# Mutations in a minibinder against a putative pre-16S rRNA nuclease

The target is a putative pre-16S rRNA nuclease from Betaproteobacteria.

Target sequence: MAPKSNATVLAFDFGTHRIGVAVGNSLIRFAQPLVTIAGDSDTTTLAAIAALVNEWQPQQLVVGLPLHADGTPHAMTAKARDFARELGTRFGLPVALVDERWTTEVAQDHLNRERGGRQGREHRDEIAAQLILQAYFDDEQRDAGAS

Starting binder sequence: QSYSSSLRKLLEAIKKNRGKPFADIVEEAGYSEEELEDLLKKAEFASEEERKAFKMNVKIAKKQLRRKRAREALRSR

Predicted complex (target, then binder):
């Protein structure tokens, strides 16, 4: 039926040791870094994500899809797809995949440009997740406003 | 300016600063946590949905501002 205009979305920058998480709302279309999940086991990781799903009640999930610069898959691509599939199955929510080729470099460039001598590298995973979610919102807006 | 004018300015800053954490936008604009809470309580929102979305952003910004101040306090002791 008609697409929802106000949805809470969680986005994930998947990694084997750390997962960056961002949150946003499709009404304002503004992504924010939320937290980095540090965990080595699937059980611990899924429990932390379940707590976030319970707190934020998202209607949509987003997972970054890492690719080589030329668009070919690399070692993490299959793992990110498996992670997205597991999230969808576990929480019963739709999961969108977002091309990550630009978001990690932009996040690092953003952190390097900050003034005041900040040590922003400790938040890189959250910033990458933020940019993934922002790309998702930008694609959604482009599709909705096509004319 | 009014609370509603301040809200509109923050919403515009959000649109212009995609990829920047809201806590940074808030600090650059000079708003305290108390002022953000005042905006949430007192500003005129276009809808309940807009209020809820802004409330979510305030919740996140407060956590980030508090983390930042805690780090600064440790360095200043």
């Amino acid at each position: 039926m008609a697409p929802k205009s106000n949805a809470t979305v969680l986005a994930f920058d998947f990694g084997t040791h750390r997962i960056g998480v961002a949150v946003g709302n499709s009404l304002i279309r503004f992504a924010q870094p939320l937290v980095t999940i540090a965990g080595d086991s699937d059980t611990t990781t899924l429990a932390a994500i379940a707590a976030l799903v319970n707190e934020w009640q998202p209607q949509q999930l987003v997972v970054g899809l890492p690719l080589h610069a030329d668009g070919t898959p690399h070692a993490m691509t299959a793992k990110a797809r498996d992670f997205a599939r597991e999230l969808g199955t576990r929480f019963g929510l739709p999961v969108a995949l977002v091309d990550e080729r630009w978001t990690t470099e932009v996040a690092q460039d953003h952190l390097n440009r900050e003034r005041g001598g900040r040590q922003g590298r400790e938040h890189r995973d959250e910033i990458a997740a933020q940019l993934i979610l922002q790309a998702y919102f930008d694609d959604e807006q482009r599709d909705a406003g096509a004319s | 300016q009014s609370y509603s004018s301040s809200l509109r300015k923050l919403l515009e800053a959000i649109k212009k600063n995609r990829g920047k954490p809201f806590a940074d936008i808030v600090e650059e604009a000079g708003y305290s946590e108390e002022e953000l809470e005042d905006l949430l309580k007192k500003a005129e929102f276009a809808s309940e949905e807009e209020r809820k979305a802004f409330k979510m952003n305030v919740k996140i910004a407060k956590k980030q501002l508090r983390r930042k101040r805690a780090r600064e306090a440790l360095r200043s002791r």

All structures and binding effects here are model predictions, and experiments might show otherwise.

## R18F

With R18F installed, the binder is predicted to be inferior to the starting design, which remains the reference. The binder's loop residue Arg18 lies against target Gln134 and forms a salt bridge with Asp138. Phenylalanine cannot pair with that charge, which may explain why the mutant has no reliable placement.

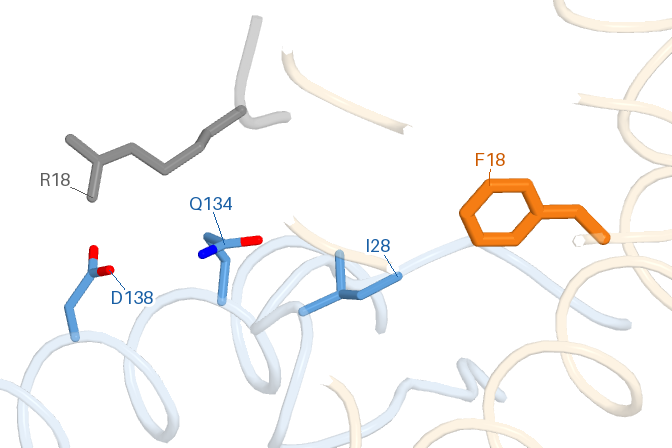
R18F overlaid on the earlier pose, with the old side chain gray, the new one orange, and target Ile28, Gln134 and Asp138 blue. In every panel, a dashed line is a polar contact in that particular model; the text goes by what most predictions agree on, which may be fewer bonds.

## K15R and R71E

Given K15R and R71E, predicted binding rises, and this mutant becomes the reference. Position 15, in helix 1, makes no consistent contact with either side chain. In helix 4, Glu71 keeps arginine's hydrogen bond to target His123 but sits near the like-charged target Glu122. These contacts do not explain the gain, and neither mutation can be credited alone.

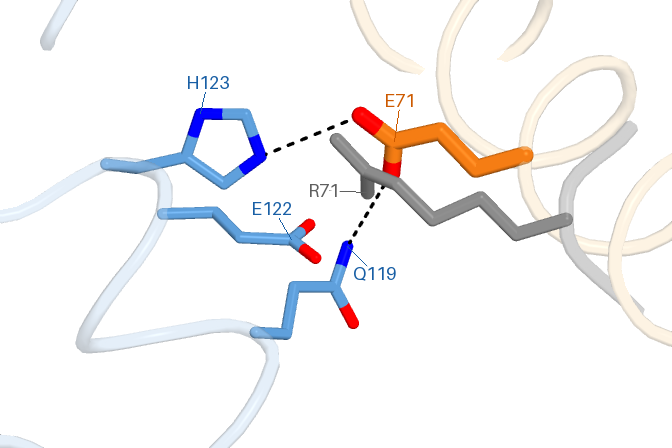
R71E beside target Gln119, Glu122 and His123.

## I14Y and A53Q

Together, I14Y and A53Q are predicted to be highly detrimental. In the reference, Ile14 of helix 1 rests on target Phe30, while Ala53 of helix 4 fits against target Asn25 and Ile28. The mutant cannot be placed with confidence. Both replacements are larger and more polar, so either could disrupt a close fit.

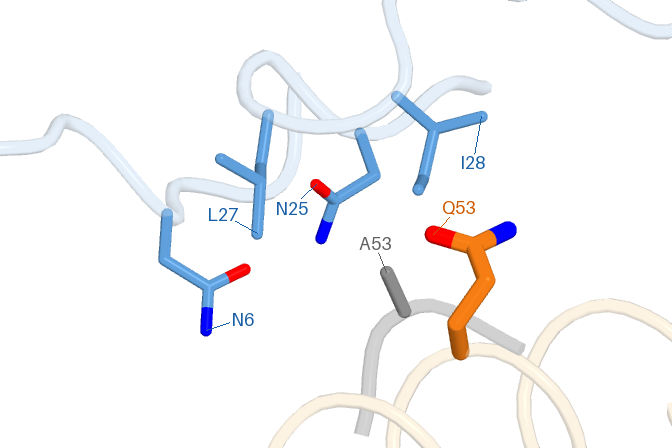
A53Q among target Asn6, Asn25, Leu27 and Ile28.

## F22G

On this prediction, F22G would make binding weaker. Phe22, in helix 2, leans on target Phe30 and hydrogen-bonds through the backbone to target Gln32. Glycine removes the ring and may loosen the helix, possibly explaining why no dependable binding arrangement emerges.

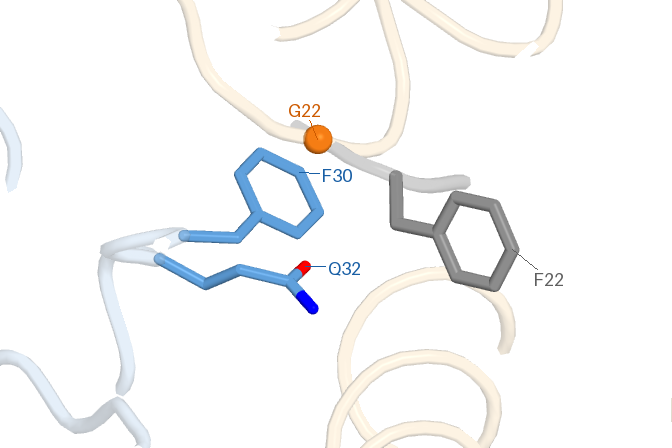
F22G near target Phe30 and Gln32.

## F54R

In short, the prediction for F54R is much worse. Phe54, in helix 4, only grazes target Ile28, so direct contact hardly explains the loss of a well-defined complex. The ring may instead support the binder's own fold, a role poorly suited to a charged residue.

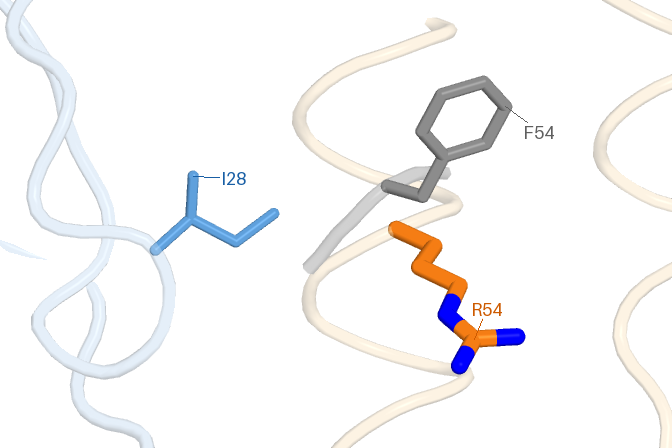
F54R overlaid on the earlier pose, beside target Ile28.

## K68R

Carrying K68R, the binder is expected to be about equivalent to the reference. Neither residue at this helix 4 position engages the target consistently, and the positive charge is conserved. Lys68 stays.

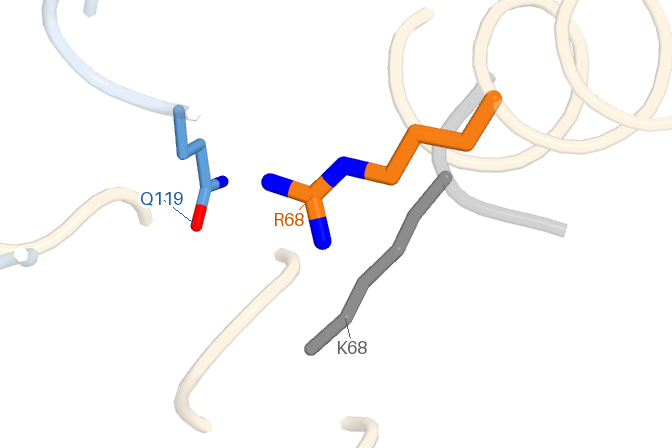
K68R with target Gln119.

## F22L and E71M

With F22L and E71M, computed binding stays roughly level, and neither is kept. Leu22 preserves the backbone bond to target Gln32 and packs against that residue instead of Phe30. Met71 gives up the bond to target His123 and merely brushes Glu122.

Elsewhere, binder Arg18 gains a hydrogen bond to the backbone of target Arg29, and target Gln32 exchanges a bond with binder Asn57 for bonds with Lys20 and Gln64. Gains and losses may cancel.

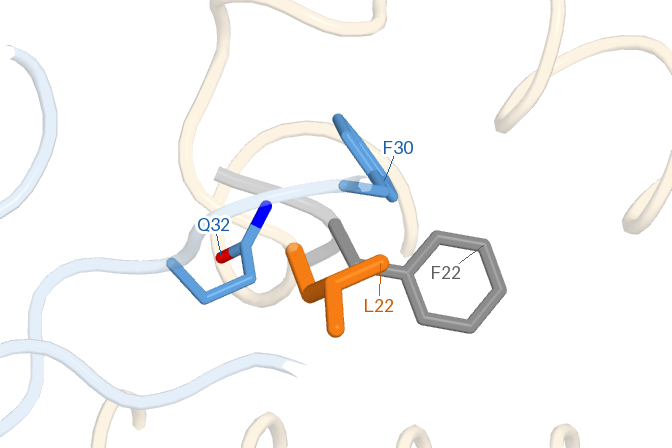
F22L beside target Phe30 and Gln32.

## E49L

For modelled binding, E49L is detrimental. Glu49, in helix 4, sits against target Asn6, whereas the mutant's position on the target is uncertain. A hydrophobic side chain may be a poor partner for this polar loop residue.

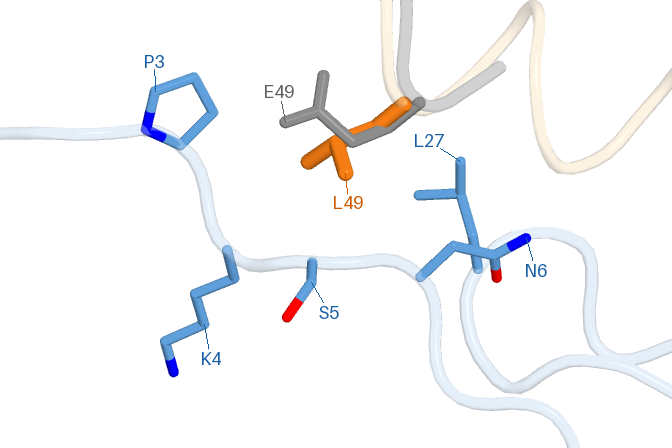
E49L near target Lys4, Ser5, Asn6 and Leu27.

## E50L

By this prediction, E50L would leave binding little different. Glu50, in helix 4, scarcely reaches target Leu27, while leucine settles against both Leu27 and Ile28. The added hydrophobic contact brings no evident benefit, and Glu50 is retained.

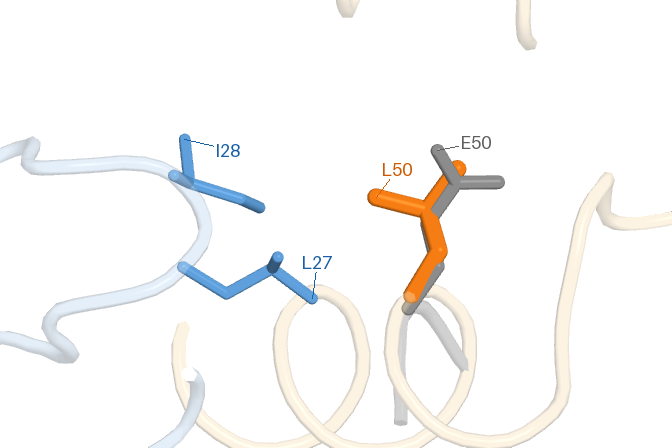
E50L beside target Leu27 and Ile28.

## M56Y and R67H

The computed verdict on M56Y with R67H is far worse. In helix 4 of the reference, Met56 lies against target Gly24, Asn25 and Trp56, and Arg67 contacts target His123 while forming a salt bridge with Glu126. The mutant finds no convincing placement. Tyrosine may crowd its site, and the shorter, mostly neutral histidine probably forfeits the salt bridge, but their effects cannot be separated.

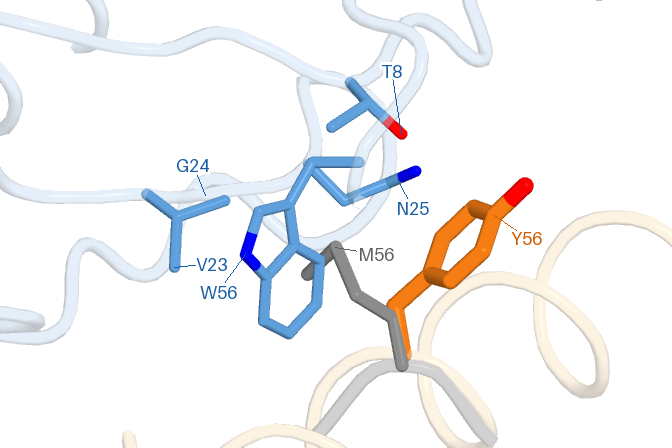
M56Y among target Thr8, Val23, Gly24, Asn25 and Trp56.

## I14M and P21M

With I14M and P21M installed, the binder is predicted to be far superior, and it becomes the reference. Met14 keeps the contact with target Phe30 and also reaches Ile28. In the binder's loop, Met21 rests on target Pro33 as proline does, and nearby Gly19 gains a backbone hydrogen bond to target Gln130. Wider hydrophobic coverage, a loop freed from proline's constraint, or both could account for the gain.

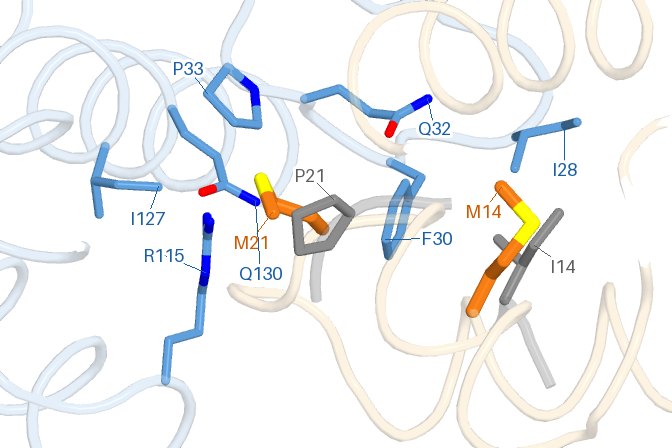
P21M and I14M with target Ile28, Phe30, Pro33, Arg115 and Gln130.

## R18Q and F22H

Given R18Q and F22H, predicted binding drops sharply. Gln18 contacts target Phe30 in place of Gln134 and Asp138, losing the salt bridge. His22 retains the contact with target Phe30 and the backbone bond to Gln32, against which it also packs.

Binder Gly19 and Lys20 lose their bonds to target Gln130, and binder Ile25 leaves Phe30. New bonds from binder Lys20 and Gln64 to target Gln32, and packing of Lys63 against target Trp56, apparently do not compensate. As with R18F, the missing charge is a plausible cause, although His22 may contribute.

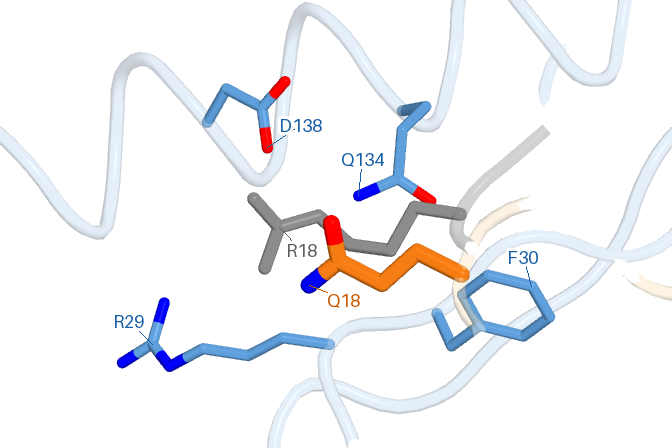
R18Q with target Arg29, Phe30, Gln134 and Asp138.

## M56N and E71R

The combination of M56N and E71R is predicted to harm binding. The shorter, polar Asn56 still touches target Trp56 but loses Gly24 and Asn25. In the current reference, Glu71 hydrogen-bonds to target Gln119 and His123, whereas arginine only skims Glu122. Binder Arg67 also loses its packing against His123 and its salt bridge with target Glu126. Either mutation could be responsible.

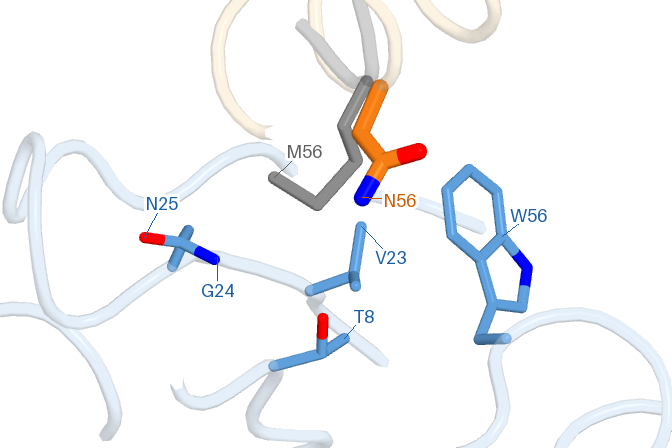
M56N near target Gly24, Asn25 and Trp56.

## I60V

On this prediction, I60V would make binding stronger, and it joins the reference. The smaller helix 4 residue keeps its contacts with target Gln32 and Trp56 but no longer reaches Val23. Farther along, binder Arg75 gains a salt bridge with target Glu122, while Glu71 loses its bond to target Gln119. Trimming the side chain may let the helix seat more comfortably.

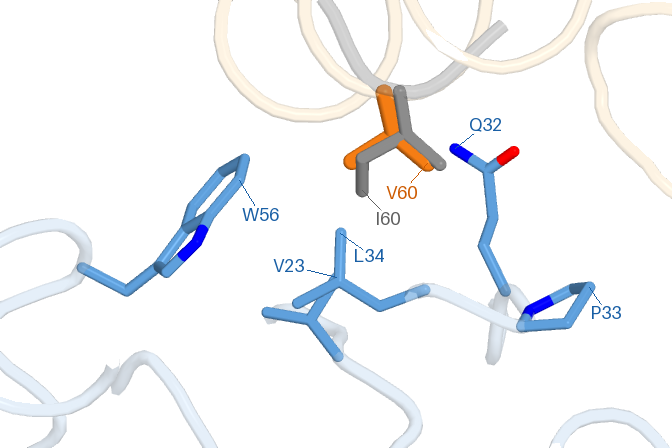
I60V among target Val23, Gln32, Leu34 and Trp56.

## F22G and L74R

In a word, the prediction for F22G with L74R is worse. Gly22 keeps the backbone bond to target Gln32, and position 74, in helix 4, has no lasting contact before or after. Binder Arg15 replaces Met14 against target Ile28 and approaches the like-charged Arg29. Since F22G also fares poorly alone, glycine is the likelier cause, perhaps through a less stable helix 2.

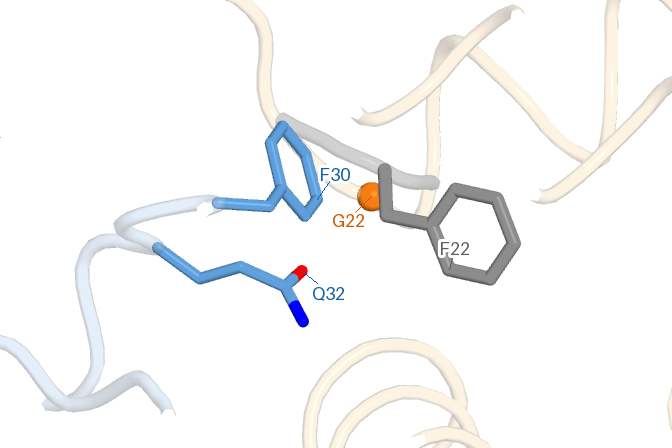
F22G beside target Phe30 and Gln32.

## M56L and Q64W

With M56L and Q64W, the binder is expected to be superior, and both enter the reference. Leu56 holds target Gly24 and Trp56 and trades Asn25 for the strand residues Thr8 and Val23. Trp64 keeps glutamine's hydrogen bond to the backbone of target Pro33, loses the one to Leu34, and lays its ring against Pro33 and His123. Binder Arg67 shifts its hydrogen bond from His123 to the Leu34 backbone. Better packing at either site may underlie the gain.

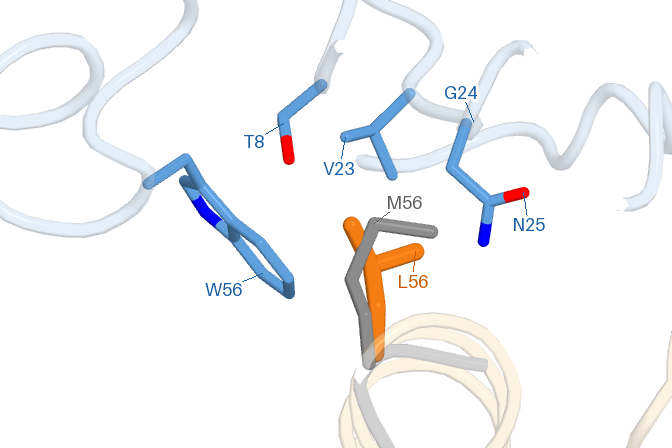
M56L among target Thr8, Val23, Gly24, Asn25 and Trp56.

## N17I and L56Y

For predicted binding, N17I with L56Y is severely detrimental. Loop position 17 has only glancing contact with target Phe30 in either form. Tyr56 retains target Trp56 but loses Thr8, Val23 and Gly24. Although binder Phe22 regains Phe30, Lys59 and Lys63 lose their packing against target Glu55 and Trp56, respectively, and Arg67 loses its bond to target Leu34. Both Tyr56 mutants fare badly, suggesting that the ring fits poorly, though neither isolates it.

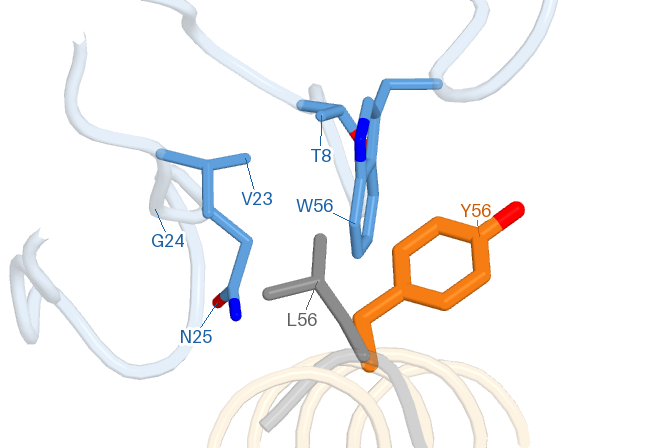
L56Y with target Thr8, Val23, Gly24 and Trp56.

## What the predictions favor

The best design combines I14M, K15R, P21M, M56L, I60V, Q64W and R71E. It is predicted to bind far better than the start, with a confidently modelled interface.

Final binder sequence: QSYSSSLRKLLEAMRKNRGKMFADIVEEAGYSEEELEDLLKKAEFASEEERKAFKLNVKVAKKWLRRKRAEEALRSR

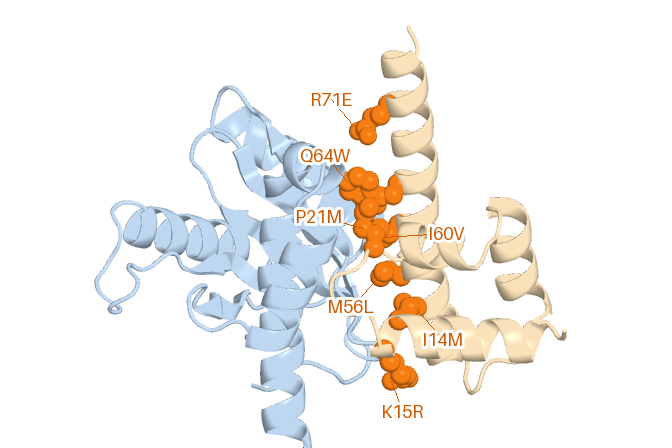
The final complex, with the target pale blue, the binder pale orange, and side chains that differ from the start as orange spheres.

Toward the binder's N-terminus, the predictions favor methionines at 14 and 21, tested only together, against target Ile28, Phe30 and Pro33. They also favor Arg18 opposite target Asp138, a loop backbone that bonds to target Gln130, and a substantial hydrophobic residue at 22.

Along helix 4, they favor nonpolar side chains of suitable size against the target's strands and Trp56: small Ala53, aliphatic Leu56 and compact Val60. Trp64, introduced with Leu56, covers target Pro33 and His123. Polar contacts surround this core, with binder Glu49 at target Asn6, Asn57 at Gln32, Lys59 and Lys63 at Glu55, and Arg75 at Glu122.

The predictions disfavor phenylalanine at 18, glycine at 22, leucine at 49 and arginine at 54. Paired mutations also caution against tyrosine or asparagine at 56, and against combining I14Y with A53Q or R18Q with F22H.